The starting design is an antibody Fv, with a heavy (VH) and a light (VL) variable domain, set against a DUF4143 domain-containing protein from Prevotellaceae. Structures and outcomes here are computed rather than measured, with every effect resting on how a prediction model rates the interface.

Target: MGKPRQNTWYGLAFERICMLHIPQIKKRLGIEQIYTEYYSWRSKCSTPAAQIDLLIERADHLINLCEIKYSQSPYTITKEEELHIRTRMADFVEETGVRHGILPTLITTFGIRPNAHSAIAQVQLTMDDLFDDMG

Starting design: VH: EVKLEESGGGLVQPGGSMKLSCVASGFSSRNRYINWVRQSPEKGLEWVAEIYIKEEGGVTYYAESVKGRFTISSDKSKRSVYLQMNNLRAEDTGIYFCSLEYGYKHYWGQGTLVTVSS VL: QAVVTQESALTTSPGETVTLTCRSSTGALTFYSSVNWVQEKPDHLFTGLIGGMNTRVPGVPARFSGSLIGDKAALTITGAQTDDEAIYFCALLVNSQYVFGGGTKLTVL

Co-folded model of the target and the binder:
């Protein structure tokens, strides 16, 4: 019972680390010179309520839809997770009415294990990417 | 059941003014884009102006050919968007459509005719 | 100043597949470009078909699809019908402004 609660704590900590390193995220995305706004989002309509950890809305009419995933090894995207990401994108666009192109962006601790579903992660960042400027 | 209805068109002399209205209903998104697009035999479809309606404020954009003469605005309580057209010219003649865009969907009204002629 | 280019006219037959294209003078389109397709029928009846490159507007028949082919946006009608005879416009979002093409007159014989 301790390991599931410990993994939840690490997941929350990793999310906080990402939110504290938005400038490094923007640097790795190559958008330091572009006006951006960032926020989280929770659906008011879906059941269960869809949530997106981080959205980076860009002046070039793109939105990085960021999913933040903690894992102790390279993250494996399942068919179910791919569907969840696609559904969240659709729900977000429908509810918010944006015209922006949506870039699914996965931020993981140790990267993504390539498989039949990993193409959904069109943009990928790792924990190491968040700390490059610090060292 | 998205419905758009334009009104306010008619005949006007050069240099005159006219105000078009667009009432839009049947959608649930609070953020949406309303565009005015005009059609003429000589120019085809020409984008005129846009308002991006947000819960807080709105952002407007204009075609260069109308900038300074036309003003787009909204009244959220009436679900209406307006196009105030001043200093009208013959080349402003055409059928004016409002269109609604949200979530990659777009819808068009029936159009209202504006004729600028002496 | 952006120019949006479409075929001026195309002819097809009932049951055939036809593809209309749309390109920008300002550069190659990408899958994330904002592209709207709209159909005009007499008298000035406009119907939105596709938005966001490939999203079908609710109520639009499944035979209409949007795609990126090379550096151009494309509208494909799979199994054309006689009442698909119309003028088809694309609109591209360039610098926060829509730019319309000249329209493609589709004839179905």
């Amino acid at each position: 019972m301790g390991k599931p609660r410990q993994n939840t704590w690490y997941g929350l900590a990793f999310e906080r680390i990402c939110m504290l390193h938005i400038p490094q995220i923007k640097k790795r995305l190559g958008i330091e010179q572009i006006y951006t706004e960032y926020y989280s989002w929770r659906s008011k309509c879906s059941t269960p309520a869809a949530q997106i950890d981080l959205l980076i809305e860009r002046a070039d009419h793109l939105i990085n839809l960021c999913e933040i995933k903690y894992s102790q090894s390279p993250y494996t995207i399942t068919k179910e997770e791919e569907l969840h990401i696609r559904t969240r994108m659709a729900d977000f666009v429908e509810e918010t009415g944006v015209r922006h192109g949506i870039l699914p962006t996965l931020i993981t601790t140790f990267g993504i294990r390539p498989n039949a579903h990993s193409a959904i992660a069109q943009v990928q960042l790792t924990m190491d990417d968040l700390f490059d400027d610090m060292g | 059941e998205v419905k758009l209805e334009e009104s306010g068109g008619g005949l006007v002399q050069p240099g005159g003014s006219m105000k078009l209205s667009c009432v839009a209903s049947g959608f649930s998104s609070r953020n949406r884009y309303i565009n005015w697009v005009r059609q003429s035999p000589e120019k085809g479809l020409e984008w005129v102006a846009e308002i991006y309606i947000k819960e807080e404020g709105g952002v407007t954009y204009y075609a260069e050919s109308v900038k300074g003469r036309f003003t787009i605005s909204s009244d959220k309580s009436k679900r209406s968007v307006y196009l105030q057209m001043n200093n009208l010219r013959a080349e402003d003649t055409g059928i004016y459509f409002c269109s609604l865009e949200y979530g990659y969907k777009h819808y068009w009204g029936q159009g209202t005719l504006v004729t600028v002629s002496s | 100043q952006a120019v949006v280019t479409q075929e001026s006219a195309l002819t097809t037959s009932p049951g055939e597949t036809v593809t209309l294209t749309c390109r920008s003078s300002t550069g190659a389109l990408t899958f994330y470009s904002s592209v709207n397709w709209v159909q005009e029928k007499p008298d000035h009846l406009f119907t939105g078909l596709i938005g966001g490159m490939n999203t079908r507007v609710p109520g639009v028949p499944a035979r209409f699809s949007g795609s990126l082919i090379g550096d151009k946006a494309a509208l494909t009608i799979t199994g054309a019908q006689t009442d698909d005879e119309a003028i088809y416009f694309c609109a591209l979002l360039v610098n926060s402004q829509y730019v319309f093409g000249g329209g493609t007159k589709l004839t179905v014989l």

Residues are numbered sequentially along each chain. The Fv sits over a target loop that follows a helix, where Arg99 forms salt bridges with VH Glu50 and Glu101 and lies against VH Tyr33, VH Tyr104 and VL Leu93. CDR-H3 runs alongside, with VH Gly103 hydrogen-bonded to target Gly97 and VH Lys105 paired with target Glu94. VL Tyr32 rests on a neighbouring hydrophobic patch, and VL Ser96 hydrogen-bonds to target His61. Each trial is compared with the baseline, the best design up to that point.

## Trial 1: CDR-H3 and CDR-L3

The mutations are VH Y102L + VL L93I. VH Tyr102 only grazes target Glu94 and Gly97, while VL Leu93 lies against target His61 and Arg99. The pair is predicted to diminish binding severely and is dropped. No reliable pose emerges, so new contacts cannot be described. Losing the aromatic ring or moving a branch point closer to the backbone could each disturb the fit.

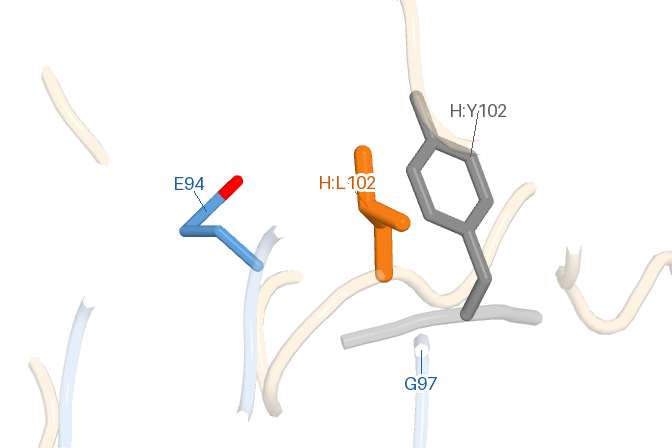
VH Y102L near target Glu94 and Gly97, with the old side chain in gray, the new one in orange and target residues in blue. The close-ups each come from a single predicted structure, whose polar contacts are dashed; the discussion ignores those that don't recur across predictions.

## Trial 2: Two tyrosines in CDR-H3

VH Y102L + Y104E combines the same leucine with a glutamate in place of Tyr104, which contacts target Val93, Arg99 and His100 and hydrogen-bonds to the His100 backbone. Predicted affinity is far lower, and the starting design remains the baseline. The model again cannot place the Fv with confidence. A carboxylate is probably a poor substitute for a ring beside valine, although Y102L, common to both trials so far, could also be responsible.

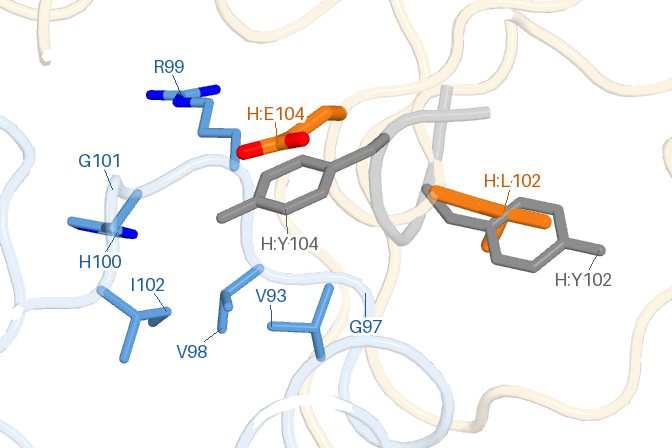
VH Y102L + Y104E with target residues including Val93, Gly97, Arg99 and His100.

## Trial 3: The CDR1 loops

In VH N31H + VL Y32I, the original asparagine hydrogen-bonds to the backbone of target Thr96. The tyrosine covers target Leu62, Ile102 and Leu103 and hydrogen-bonds to Gln122. This variant is expected to be a weaker binder and is set aside. The histidine preserves the bond to Thr96, but the isoleucine reaches only Leu62 and Leu103, and VL Ser34 loses its bond to the target Arg99 backbone. The likelier cause is that isoleucine covers less of the patch than a ring does.

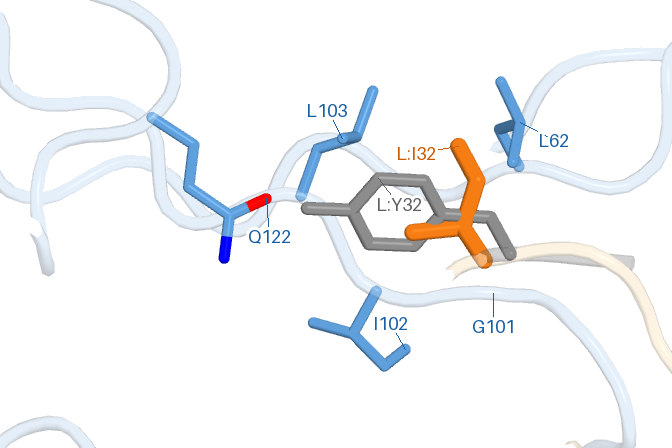
VL Y32I beside target Leu62, Ile102, Leu103 and Gln122.

## Trial 4: CDR-H2

VH E50L + K54R replaces a glutamate that forms a salt bridge with target Arg99 and a lysine with no persistent target contact. Together they are predicted to boost binding, and both enter the baseline. VH Leu50 only brushes Arg99, VH Arg54 makes no lasting contact, and VL Ser96 gains a hydrogen bond to Arg99 through its backbone. With VH Glu101 available to balance the arginine, a second acid may not repay the cost of removing it from water. Neither mutation is tested alone, however.

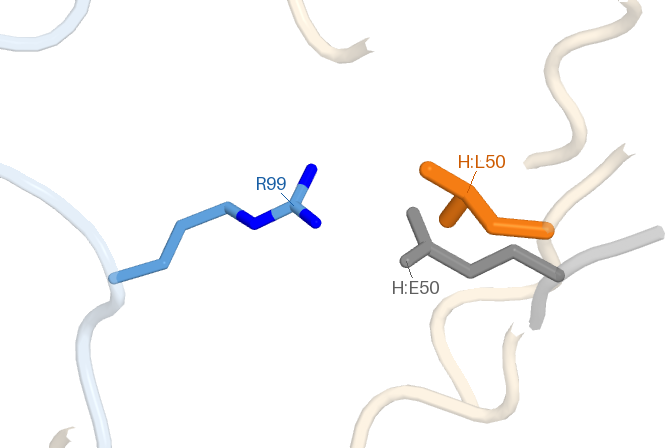
VH E50L next to target Arg99.

## Trial 5: Neighbours in CDR-L1

The mutations are VL F31E + Y32F. Phe31 has no regular partner on the target, while Tyr32 in this baseline touches target Ile102, Leu103, Pro104 and Gln122. Predicted affinity is higher, so both are carried forward.

VL Glu31 forms a salt bridge with target Arg86, and VL Phe32 settles against target Met89, Pro104, Ile120 and Gln122. VH Tyr33 gains contact with target Val98, VH Asn35 hydrogen-bonds to Arg99, and VH Leu50 closes in on that arginine, although VH Tyr102 loses a bond it had formed to the target Glu94 backbone. The new charge pair and a less polar ring in a mostly hydrophobic site may both contribute.

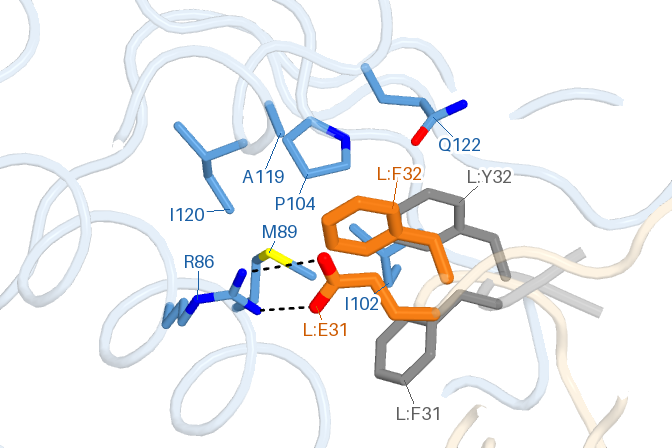
VL F31E + Y32F with target Arg86, Met89, Pro104, Ile120 and Gln122.

## Trial 6: VL position 96

VL S96T adds a methyl group to a serine whose backbone hydrogen-bonds to target Arg99. The result is expected to be a stronger binder and becomes the baseline. The threonine keeps that bond and also nestles against target Asp60 and His61, while the framework residue VH Tyr61 gains a hydrogen bond to His61. The gain belongs to this single mutation, probably because the methyl fills a small gap beside the two target residues.

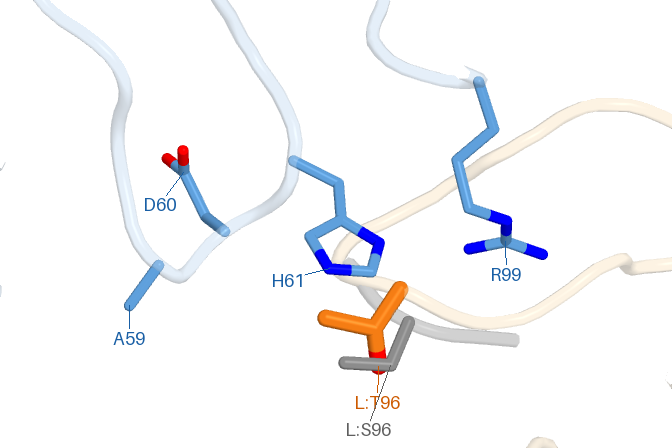
VL S96T near target Asp60, His61 and Arg99.

## Trial 7: CDR-H3 and CDR-L1

At the sites of VH Y102I + VL T30S, the tyrosine now hydrogen-bonds to the backbone of target Glu95 and lies across Thr96 and Gly97, while the threonine skims target Gln122. Predicted affinity falls sharply, and neither mutation is kept.

VL Ser30 still skims Gln122, but VH Ile102 retains only faint contact with Gly97. VL Ser34 regains its bond to the target Arg99 backbone, yet VH Leu50 separates from Arg99, VH Tyr104 draws away from His100, and VH Tyr61 loses its bond to His61. Removal of the tyrosine, which may anchor CDR-H3 at the helix end, is the more plausible cause.

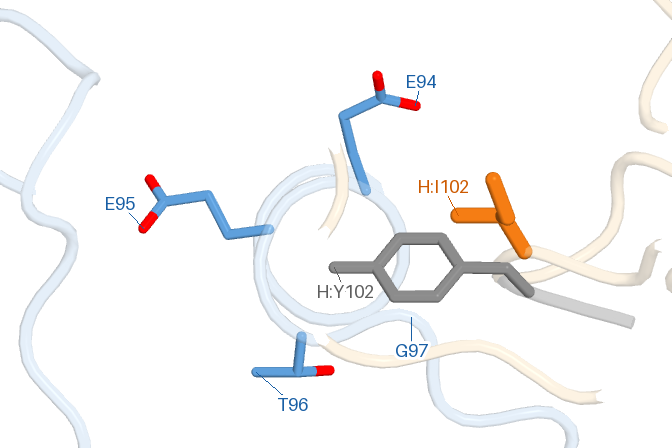
VH Y102I with target Glu94, Glu95, Thr96 and Gly97.

## Trial 8: Two hydroxyl-bearing residues

VH Y102F + VL T96A alters the tyrosine bonded to target Glu95 and the threonine that meets target Asp60, His61 and Arg99. The variant is expected to be a much weaker binder, leaving the baseline unchanged.

VH Phe102 contacts target Glu94, Thr96 and Gly97 but lacks the hydrogen bond. VL Ala96 still touches His61 and makes backbone bonds to His61 and Arg99, but no longer reaches Asp60. The contacts of VH Tyr33 with Val98 and VH Leu50 with Arg99 disappear, as does the VH Tyr61 bond to His61. Either the missing tyrosine hydroxyl or the smaller alanine could loosen the interface.

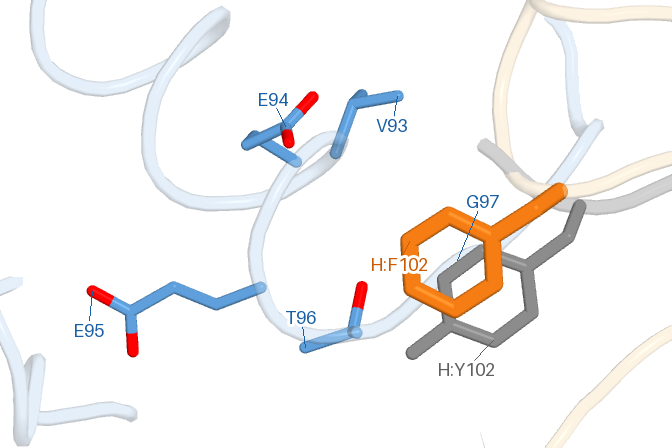
VH Y102F beside target Glu94, Glu95, Thr96 and Gly97.

## Trial 9: Charges on VL

In VL E31S + N95R, the outgoing glutamate pairs with target Arg86, and the asparagine lightly touches target Asp60. These mutations are predicted to diminish binding and are discarded. VL Ser31 has no stable contact, and VL Arg95 leans on Asp60 without forming a salt bridge. VL Thr96 loses Asp60, and VH Tyr61 loses its bond to target His61. The design seems to surrender a charge pair without gaining a replacement.

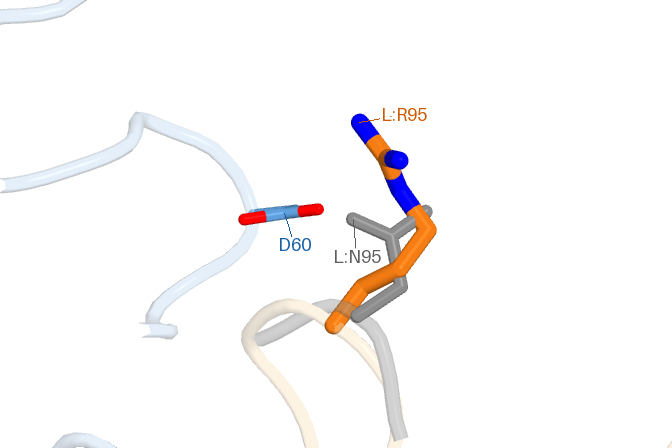
VL N95R next to target Asp60.

## Trial 10: Aromatic residues in the CDR1 loops

VH Y33L + VL F32Y changes the ring lying against target Val98 and Arg99 and restores the hydroxyl to the ring facing target Met89, Pro104, Ile120 and Gln122. Predicted affinity is much lower, so the baseline stands. The model finds no convincing arrangement of the complex. Because earlier designs dock with VL Tyr32, suspicion falls mainly on the leucine, which lacks a flat face to offer Arg99.

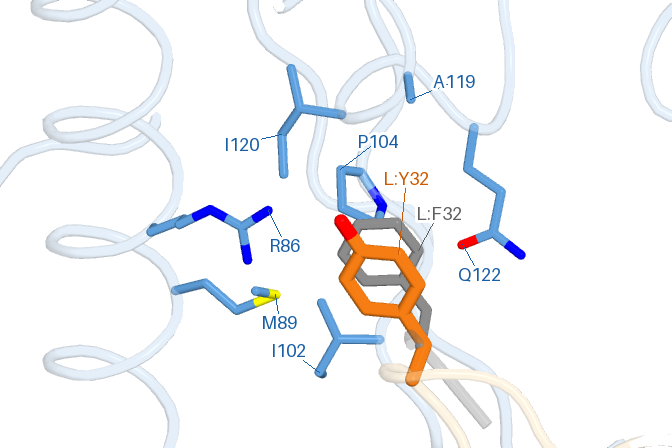
VL F32Y among target Met89, Pro104, Ile120 and Gln122.

## Trial 11: The CDR3 loops

VH G103M + VL T96Q replaces the glycine whose backbone bonds to that of target Gly97 and the threonine beside target Asp60, His61 and Arg99. The pair is predicted to diminish binding greatly and is not adopted. The pose is too uncertain for contacts to be read. Both positions lie close enough to the target to make backbone bonds, so either longer side chain could crowd the interface.

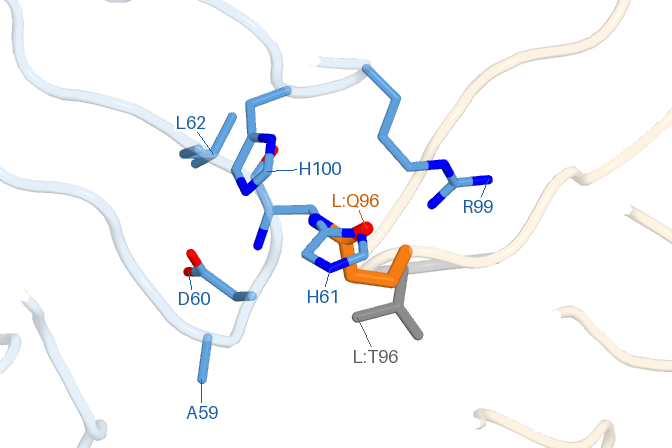
VL T96Q laid onto the baseline pose, with target Asp60, His61 and Arg99.

## Trial 12: VH position 104

VH Y104F removes the hydroxyl from the tyrosine that contacts target Val93, Arg99 and His100 and bonds to the His100 backbone. A weaker binder is expected, and the tyrosine stays. The phenylalanine keeps only the Val93 contact. Farther away, VH Tyr61 loses its bond to target His61 and VL Thr96 slips from Asp60. This isolated mutation suggests that the hydroxyl holds the ring against the target loop.

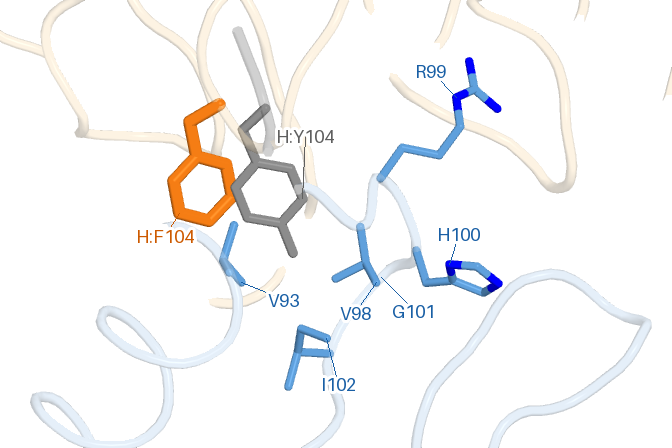
VH Y104F with target Val93, Arg99 and His100.

## Trial 13: Tyrosines in CDR-H3 and CDR-L1

VH G103Y + VL E31Y puts rings in place of the glycine bonded to target Gly97 and the glutamate paired with target Arg86. Predicted affinity drops steeply, and both are rejected. No dependable pose is obtained. Tyrosine cannot form the salt bridge and, like methionine, may be too bulky for the glycine's position, but the two effects cannot be separated.

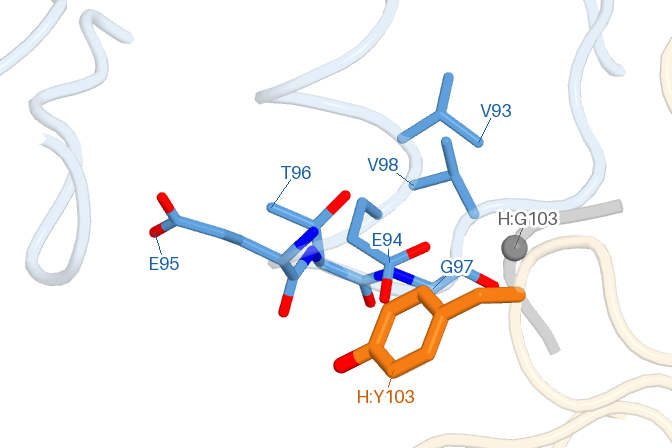
VH G103Y laid onto the baseline pose, with target residues from Val93 to Val98.

## Trial 14: VH position 33

VH Y33R replaces the tyrosine lying against target Val98 and Arg99. On its own, this mutation is predicted to diminish binding drastically, and it is not retained. The model cannot settle on a bound pose. A positive charge beside Arg99 is probably repulsive, and the result with leucine in trial 10 hints that losing the ring is also costly.

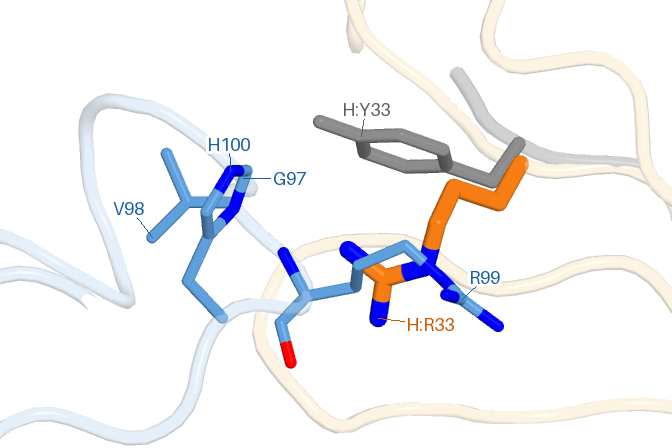
VH Y33R laid onto the baseline pose, near target Val98 and Arg99.

## The resulting design

The best design is the baseline established in trial 6, carrying VH E50L + K54R and VL F31E + Y32F + S96T. Its interface is modelled with confidence, and its predicted affinity is far higher than that of the starting design.

Final design: VH: EVKLEESGGGLVQPGGSMKLSCVASGFSSRNRYINWVRQSPEKGLEWVALIYIREEGGVTYYAESVKGRFTISSDKSKRSVYLQMNNLRAEDTGIYFCSLEYGYKHYWGQGTLVTVSS VL: QAVVTQESALTTSPGETVTLTCRSSTGALTEFSSVNWVQEKPDHLFTGLIGGMNTRVPGVPARFSGSLIGDKAALTITGAQTDDEAIYFCALLVNTQYVFGGGTKLTVL

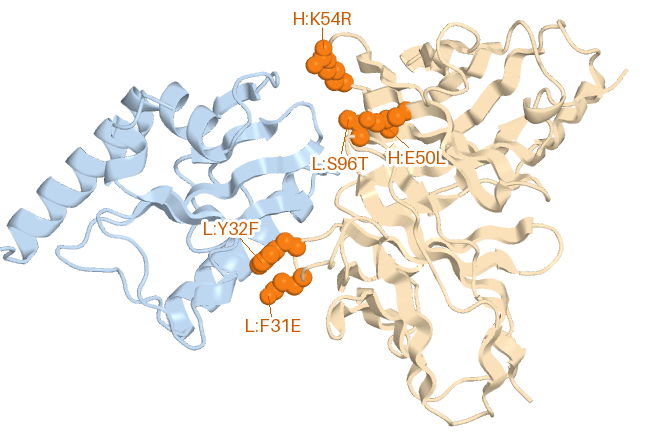
The whole final complex, with the target in pale blue, the binder in pale orange and side chains that differ from the start as orange spheres.

The predictions favor a binder that encloses target Arg99 with one acid, VH Glu101, a hydrogen bond from VH Asn35, and the rings and hydrocarbon of VH Tyr33, Leu50, Tyr104 and VL Leu93. Along CDR-H3, they favor tyrosines at 102 and 104 that bond to the target backbone, glycine between them, and Lys105 facing target Glu94. On VL, they favor an acid at 31 for target Arg86, phenylalanine at 32 for the patch around Met89, Pro104 and Ile120, and a compact threonine at 96 beside Asp60 and His61.

Single mutations argue most directly against arginine at VH 33 and against removing the hydroxyl of VH Tyr104. Paired mutations also caution, less conclusively, against replacing VH Tyr102, adding bulk at VH 103 or VL 96, and giving up the salt bridge to target Arg86.